The binder covers a mostly helical face of a transcriptional regulator from Actinomycetota, where a hydrophobic patch lies beside short strands and several arginines. The binder is a nanobody, with residues numbered sequentially rather than by an antibody scheme. Every structure and binding change here is a computational prediction, not an observation.

Target sequence: MFDTDQYWVQAAPFRALVARFLDLTGLPWPLIARHAGVPPAVVHRLLYGRDGRAPGRIPSDCARRLLAVDETQLVRLARDRYR

Starting nanobody: QVQLQESGGGLVQAGGSLRLSCAASGNISNIVNTGWYRQAPGKERELVASILLIGFTDYADSVKGRFTISRDNAKNTVYLQMNSLKPEDTAVYYCAADELRSSRSRGGEDNGYDYWGQGTQVTVSS

The two are predicted to dock like this:
């Protein structure tokens, strides 16, 4: 059983990446989170922070999932949704 | 383990240029992002530029159009080209990198870590 051994990475580059996905597609952020397989709470905190404070780090598993997002497929999703 | 070595800092007049280098050595196969951070006296450390393994780059608003981050994979080196320098760019510049690792079972010792260089001073005189 995993306990609390979690690997973390710098949040800021991934905040920028999520912002780009939003700008590129016009999709709502919950749909970005769902497509990437990242918990909505993580994406929400990346974009809006908590109590006005942006997170310094995110779980590396979430970072890996964000890095795996194919922008072409995301744009296609947006076209299908807004057709 | 990953070691990061910065070079290229110094004193330059406003309007001038510098190129910072961040050479990475050690077990670098799982590095997924590299960035330049800076800290001026009395201020918090801030991200200046980053480059993800997938090639995506990002910049602080204050440096867009003036600074360019790039990577030379053959040399395992990330560069920050700083043009049109201003006195407000004066700071200690740090190279930092993240290693992506899978979660480990309880009792494991391979936690993912930030790696940081020692910093290089950039001073821009007016």
């Amino acid at each position: 059983m995993f306990d609390t051994d979690q690997y973390w990475v710098q949040a800021a580059p991934f905040r920028a990446l999520v912002a780009r996905f939003l700008d590129l597609t016009g999709l709502p952020w919950p749909l970005i989170a769902r497509h990437a397989g990242v918990p909505p709470a993580v994406v929400h905190r990346l974009l809006y922070g908590r109590d006005g404070r942006a997170p310094g780090r995110i779980p590396s598993d979430c970072a890996r999932r964000l890095l795996a997002v194919d922008e072409t497929q995301l744009v296609r999703l947006a076209r299908d949704r807004y057709r | 383990q990953v070691q990061l070595q910065e070079s290229g800092g110094g004193l330059v007049q406003a309007g001038g240029s510098l190129r910072l280098s961040c050479a990475a050595s050690g077990n670098i196969s799982n590095i997924v992002n590299t960035g330049w951070y800076r800290q001026a006296p009395g201020k918090e450390r801030e991200l200046v530029a980053s480059i993800l393994l997938i090639g995506f780059t990002d910049y602080a608003d204050s440096v867009k159009g003036r600074f360019t981050i790039s990577r030379d994979n053959a040399k395992n080196t990330v560069y920050l080209q700083m043009n049109s320098l201003k006195p407000e760019d004066t700071a200690v510049y740090y190279c930092a990198a993240d290693e992506l690792r899978s979660s480990r079972s309880r009792g494991g010792e391979d936690n993912g870590y930030d790696y940081w260089g020692q910093g290089t001073q950039v001073t821009v005189s007016s």

Initially, CDR2 covers the target's P13, F14, A16, L17, R20 and L67, with help from CDR1. CDR3 reaches the target's Y7, V9, Q10, R57, S60 and R64. Each round edits the working design, meaning the best so far, and is compared with it.

Round 1 is V32L+S50V+L100E+R101Q. The original residues touch the target's L67, P13, S60/R64 and Y7, respectively. In silico, affinity declines relative to the working design. The model cannot place this variant reliably, so there are no new contacts to interpret and no edit to single out.

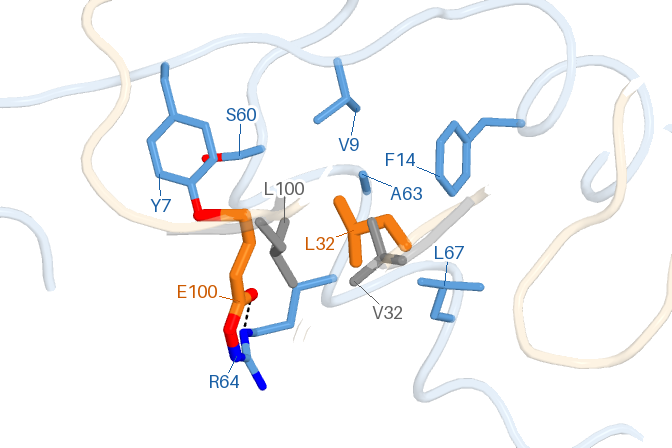
L100E and V32L near target S60, R64 and L67, with old side chains in gray, new ones in orange and target residues in blue. In every panel, a dashed line is a polar contact in that particular model; the text goes by what most predictions agree on, which may be fewer bonds.

Round 2 is D98N+R101V+N111V+G112L, all in CDR3. D98 contacts target V9 and Q10 and hydrogen-bonds to the Q10 backbone. R101 rests on target Y7, N111 grazes it, and G112 brushes Y7 and W8. The variant shows poorer predicted binding. Its placement is uncertain, though removing charges while filling a flexible glycine position could disturb the loop.

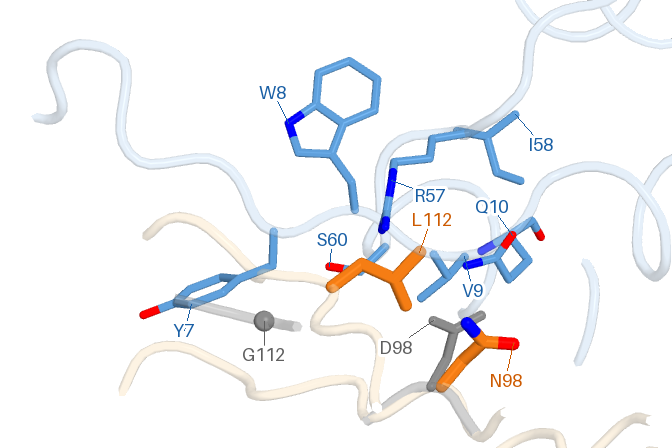
D98N and G112L laid onto the earlier pose, near target Y7, W8, V9 and Q10.

Round 3 is F56G+S102V+S105R+D114E. F56 lies against target A16, L17 and R20, S102 grazes Y7, and S105 has no steady partner. D114 hydrogen-bonds to target Q10 and forms a salt bridge with R57. Applied to the working design, these edits are predicted to disfavor binding. No dependable pose emerges. Deleting a ring from the hydrophobic patch is a plausible cost, but it is not tested alone.

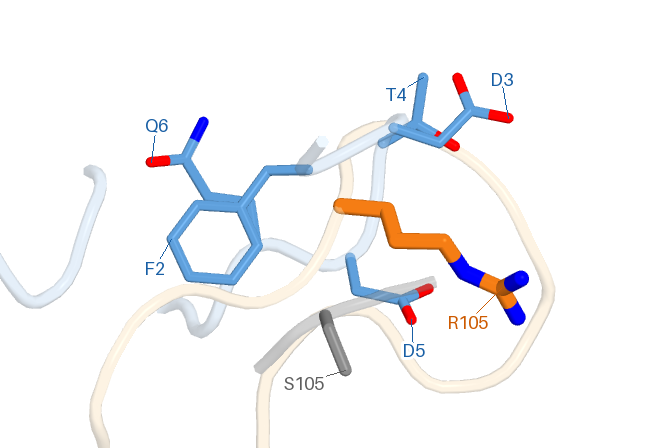
S105R laid onto the earlier pose, beside target F2 through Q6.

Round 4 is N33H, at a CDR1 residue that lightly touches target V9, P13 and F14. Following this edit, the target is expected to be bound less well. The complex is too uncertain to show why, but the histidine ring may need more room than this spot offers.

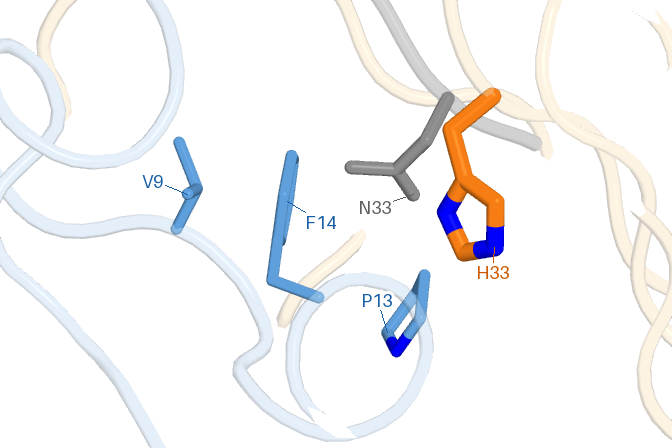
N33H beside target V9, P13 and F14.

Round 5 is R101Y, replacing the arginine that rests on target Y7. After this edit, the binder likely binds far tighter, according to the model. Y101 keeps the Y7 contact, adds target S60, and hydrogen-bonds to D61 and R64. The pose shifts: binder N33 settles against P13, while V32 leaves L67 and S50 leaves P13.

Tyrosine probably suits this site because its ring supplies a flat packing surface and its hydroxyl can both donate and accept hydrogen bonds. The edit also removes a positive charge near target R64. R101Y is carried forward.

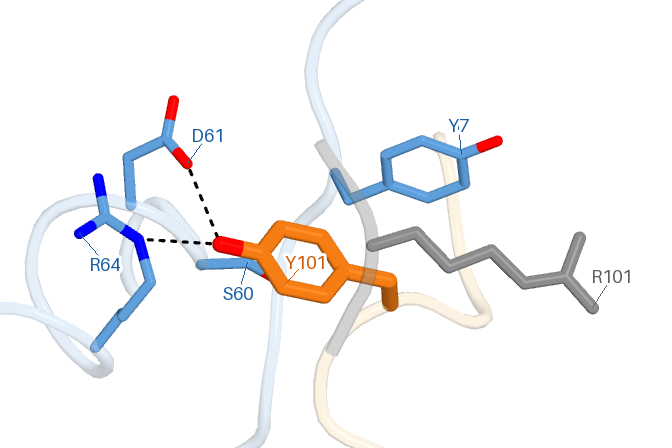
R101Y among target Y7, S60, D61 and R64.

Round 6 is L53S+I54N+G108E+G112D. L53 and G108 have no steady contacts, I54 touches target L17 and L67, and the G112 backbone hydrogen-bonds to R57. In silico, affinity improves over the working design. E108 lies against target W8 and P55, forms a salt bridge with R45, and makes backbone-to-backbone hydrogen bonds with G56 and R57. Binder S105 gains W8, and D112 keeps the backbone bond. In CDR2, S53 grazes L67 and N54 retains only L67.

Added acids should suit this arginine-rich area, and E108 makes the most visible change, though the credit belongs to the group. All four edits are kept.

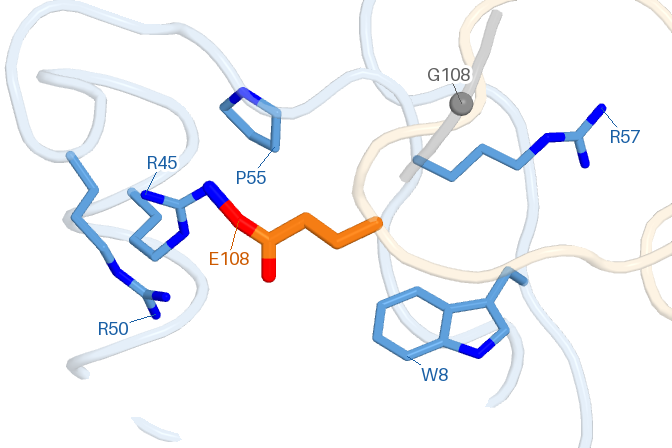
G108E with target W8, R45, P55 and R57, the old binder laid onto the new pose.

Round 7 is D112W, at a residue whose backbone bonds to target R57. The variant shows poorer predicted binding. W112 keeps that bond and adds a backbone bond to target Q10, and binder V32 regains L67, so the contacts don't explain the decline. Losing a negative charge near R57 may matter.

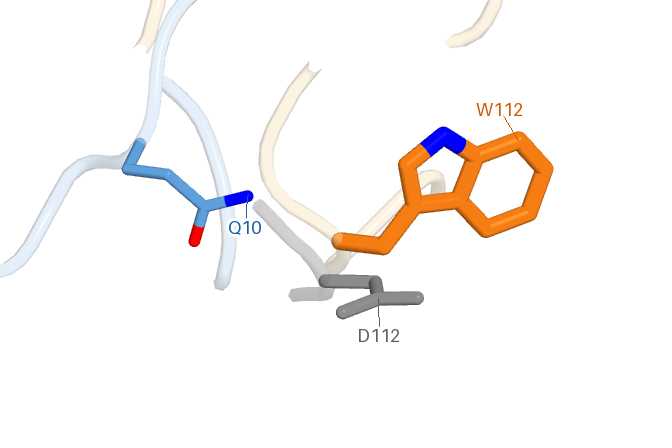
D112W next to target Q10.

Round 8 is S105L+E108V+N111L+D112Q. S105 touches target Y7 and W8 and bonds to the W8 backbone, while E108 engages W8, R45 and P55 through R57. The backbones of N111 and D112 bond to target Q10 and R57, respectively. This combination is predicted to disfavor binding strongly.

V108 has no steady contact, and the other new residues only skim the surface. Binder V32 regains L67, but D98 and D114 lose their salt bridges to target R57, and D110 loses its packing there. Swapping acidic and small polar residues for neutral, mostly greasy ones appears to loosen this whole stretch of CDR3.

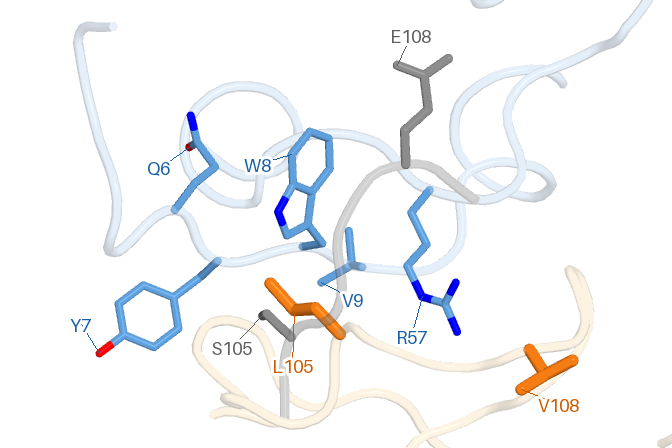
E108V and S105L near target Y7, W8 and R57, the old binder laid onto the new pose.

Round 9 is N111V, changing only a residue whose backbone bonds to target Q10. The target is expected to be bound about as well as before. V111 makes the same bond, which suggests the main chain does the work here. The working design keeps N111.

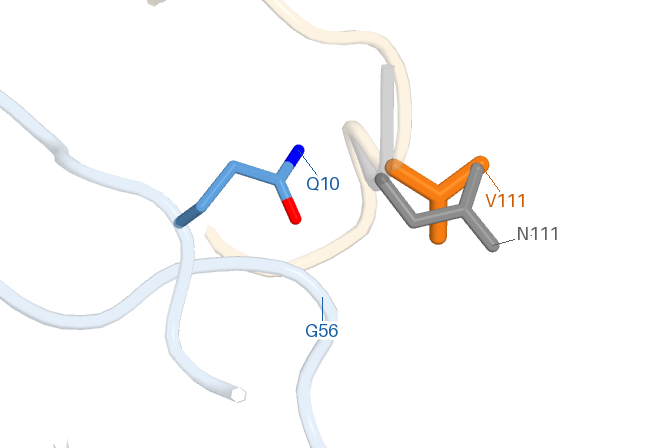
N111V near target Q10 and G56.

Round 10 is N33R, where the asparagine sits against target P13. The model indicates that the binder likely binds far more loosely. R33 still touches P13, but binder D98 loses both its bond to the Q10 backbone and its salt bridge with R57, and S105 comes off W8. A long, positive side chain may crowd CDR3 or compete for D98. Together with histidine, this points to a preference for something compact at position 33.

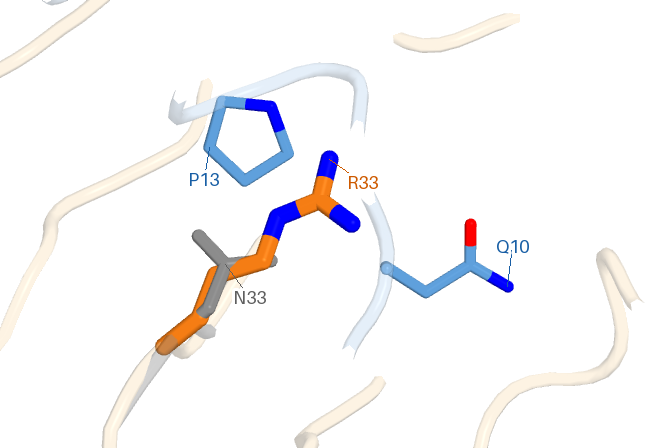
N33R beside target Q10 and P13.

Round 11 is S102P+Y113I. S102 grazes target Y7, and Y113 contacts Q10. In silico, affinity improves over the working design. P102 now rests against target W8, and I113 keeps Q10. Binder V32 gains F14, and R106 settles against target R57 despite their like charges. Meanwhile, D98 loses its Q10 backbone bond and R57 salt bridge, and L100 stops packing against S60.

Proline stacks well against aromatic rings and may stiffen the loop, although its effect can't be separated from that of I113. Both edits join the working design.

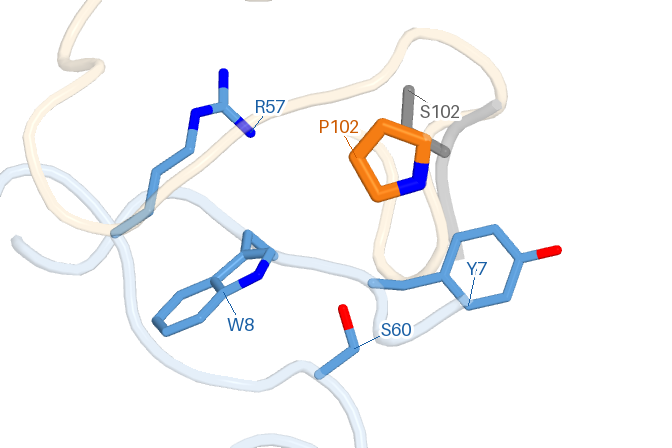
S102P with target Y7, W8, R57 and S60.

Round 12 is L100I+D110N. The L100 backbone bonds to target S60, while D110 meets R57 through packing, a backbone bond and a salt bridge. The variant shows essentially unchanged predicted binding. Both backbone bonds survive, I100 adds contacts with target V9, S60 and R64, and N110 trades the salt bridge for a hydrogen bond. Binder Y101 loses its bond to D61, and I113 leaves Q10. Gains and losses may cancel, and neither edit is kept.

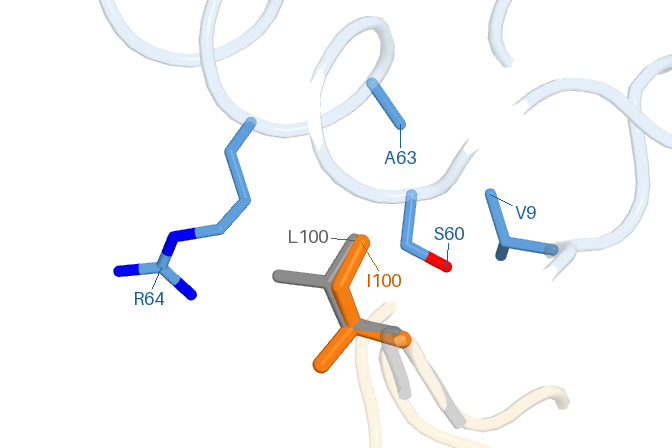
L100I among target V9, S60, A63 and R64.

Round 13 is L52V, at the CDR2 leucine nestled among target P13, F14, L17 and L67. This edit is predicted to disfavor binding. V52 only brushes P13 and L67. Valine is hydrophobic too, but it is a carbon shorter and apparently lacks the reach to fill this patch.

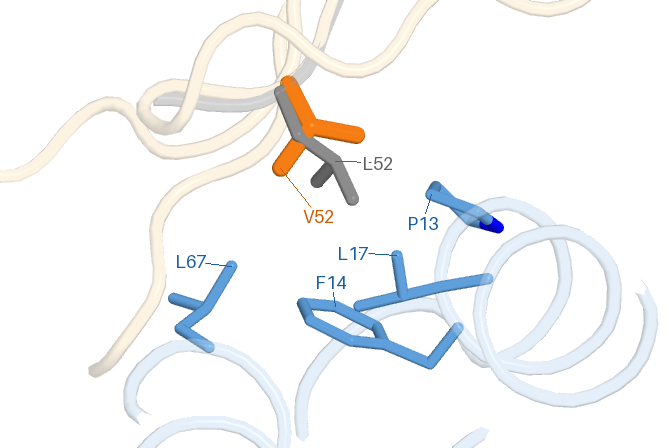
L52V facing target P13, F14, L17 and L67.

Round 14 is L52F+F56Y+L100N+Y101D. L52 and F56 cover the target's hydrophobic patch, and the L100 backbone bonds to S60. Y101 touches target Y7 and S60 and bonds to D61 and R64. Following these edits, the target is expected to be bound much less well. The model finds no trustworthy arrangement. Losing the tyrosine is a natural suspect given round 5, but larger residues in CDR2 could also contribute.

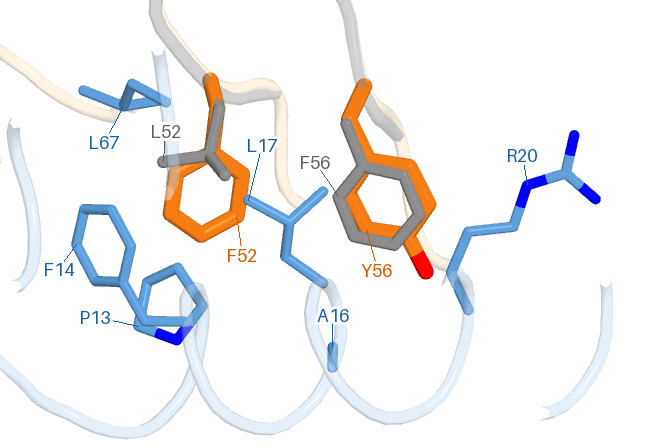
L52F and F56Y laid onto the earlier pose, near target P13, F14, L17, R20 and L67.

Round 15 is N54Y+D98T+R106T+I113V. N54 touches target L67, D98 and I113 touch Q10, and R106 lies against R57. After these edits, the binder is predicted to bind far more loosely. With no reliable pose, the cause stays open. Removing the like-charge pairing of binder R106 with target R57 is evidently not enough to rescue this combination.

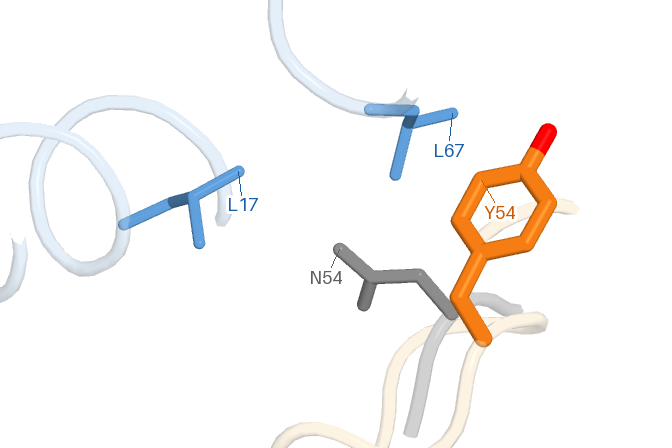
N54Y laid onto the earlier pose, near target L17 and L67.

Round 16 is L52I+N54H+Y101N+D112M. L52 fills the hydrophobic patch, and N54 touches target L67. Y101 spans target Y7, S60, D61 and R64, and the D112 backbone bonds to Q10 and R57. In silico, affinity falls sharply. The binder's placement is again unresolved, but positions 52, 101 and 112 have each proved sensitive when edited alone, so several losses may add up.

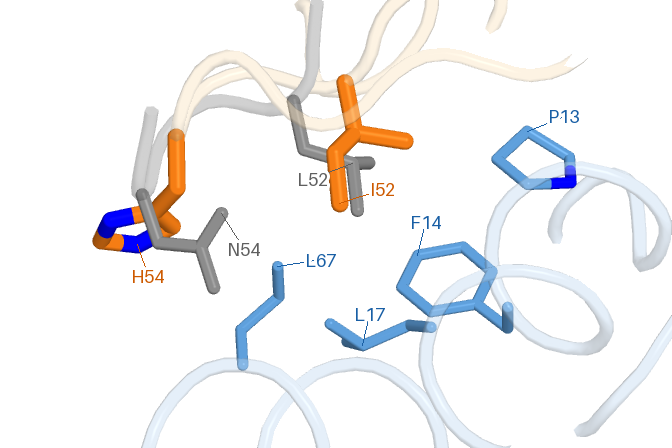
L52I and N54H near target P13, F14, L17 and L67.

Round 17 is S53N+P102Q+E108L+I113V. S53 grazes target L67, P102 contacts W8, and I113 contacts Q10. E108 touches target W8 and P55, pairs with R45, and bonds to the G56 and R57 backbone. The variant shows poorer predicted binding.

L108 keeps the backbone bonds and touches W8 and R45, but cannot form a salt bridge. Q102 bonds to the W8 backbone, while N53 and V113 make only light contact. Binder L100 gains V9 and S60, but Y101 loses its bonds to D61 and R64. The added contacts probably fail to repay the lost polar ones.

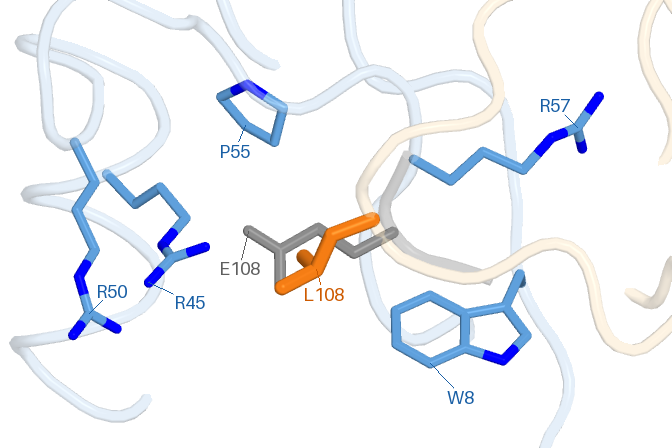
E108L with target W8, R45, P55 and R57.

Round 18 is N54S+F56I+D58P+P102L. N54 touches target L67, F56 covers A16, L17 and R20, D58 touches A16, and P102 contacts W8. Applied to the working design, these edits are predicted to disfavor binding strongly.

The pose shifts, putting I56 against target L17, R20 and E71, and P58 against A16 and L17. S54 and L102 only skim L67 and Y7. Binder L47 and L100 gain target A12 and S60, and binder K64 pairs with target D23. However, binder L52 loses P13 and F14, and V32 loses F14. New peripheral contacts seem a poor trade for the center of the patch.

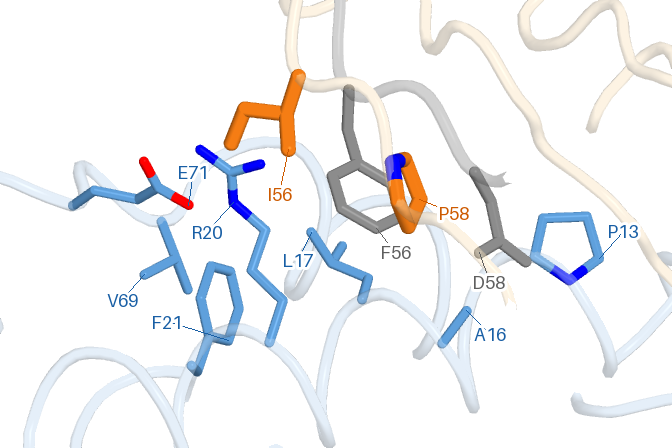
F56I and D58P near target A16, L17, R20 and E71.

The best design overall is the one from round 11, carrying L53S+I54N+R101Y+S102P+G108E+G112D+Y113I. It is predicted to bind far better than the starting nanobody, and its interface is modelled with confidence.

Final sequence: QVQLQESGGGLVQAGGSLRLSCAASGNISNIVNTGWYRQAPGKERELVASILSNGFTDYADSVKGRFTISRDNAKNTVYLQMNSLKPEDTAVYYCAADELYPSRSRGEEDNDIDYWGQGTQVTVSS

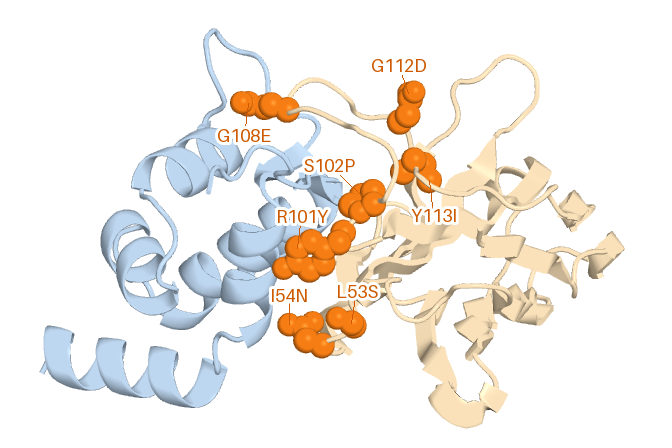
The final complex, with the target in pale blue, the binder in pale orange and side chains that differ from the start as orange spheres.

For this target, the predictions favor hydrophobic coverage from CDR2 and a largely acidic CDR3 that hydrogen-bonds along the surface. The clearest evidence comes from single edits. Binder position 101 favors tyrosine, with a ring for target Y7 and a hydroxyl for D61 and R64. Position 52 favors leucine's reach into P13, F14, L17 and L67. Position 33 prefers compact asparagine beside P13, and position 112 prefers aspartate to tryptophan.

Grouped edits give softer support for binder F56 over target A16, L17 and R20, P102 against W8, and E108 opposite R45. Binder D110 and D114 supply salt bridges to target R57, and the backbone of positions 108 and 110 through 112 bonds along Q10, G56 and R57. Position 111 tolerates valine, and L100I+D110N is tolerated as a pair.

The predictions argue against shortening position 52, putting histidine or arginine at 33, giving up Y101, or trading the acids at 108 and 112 for hydrophobic residues. Extra contacts alone are a poor guide, since several variants gain them while their predicted binding falls.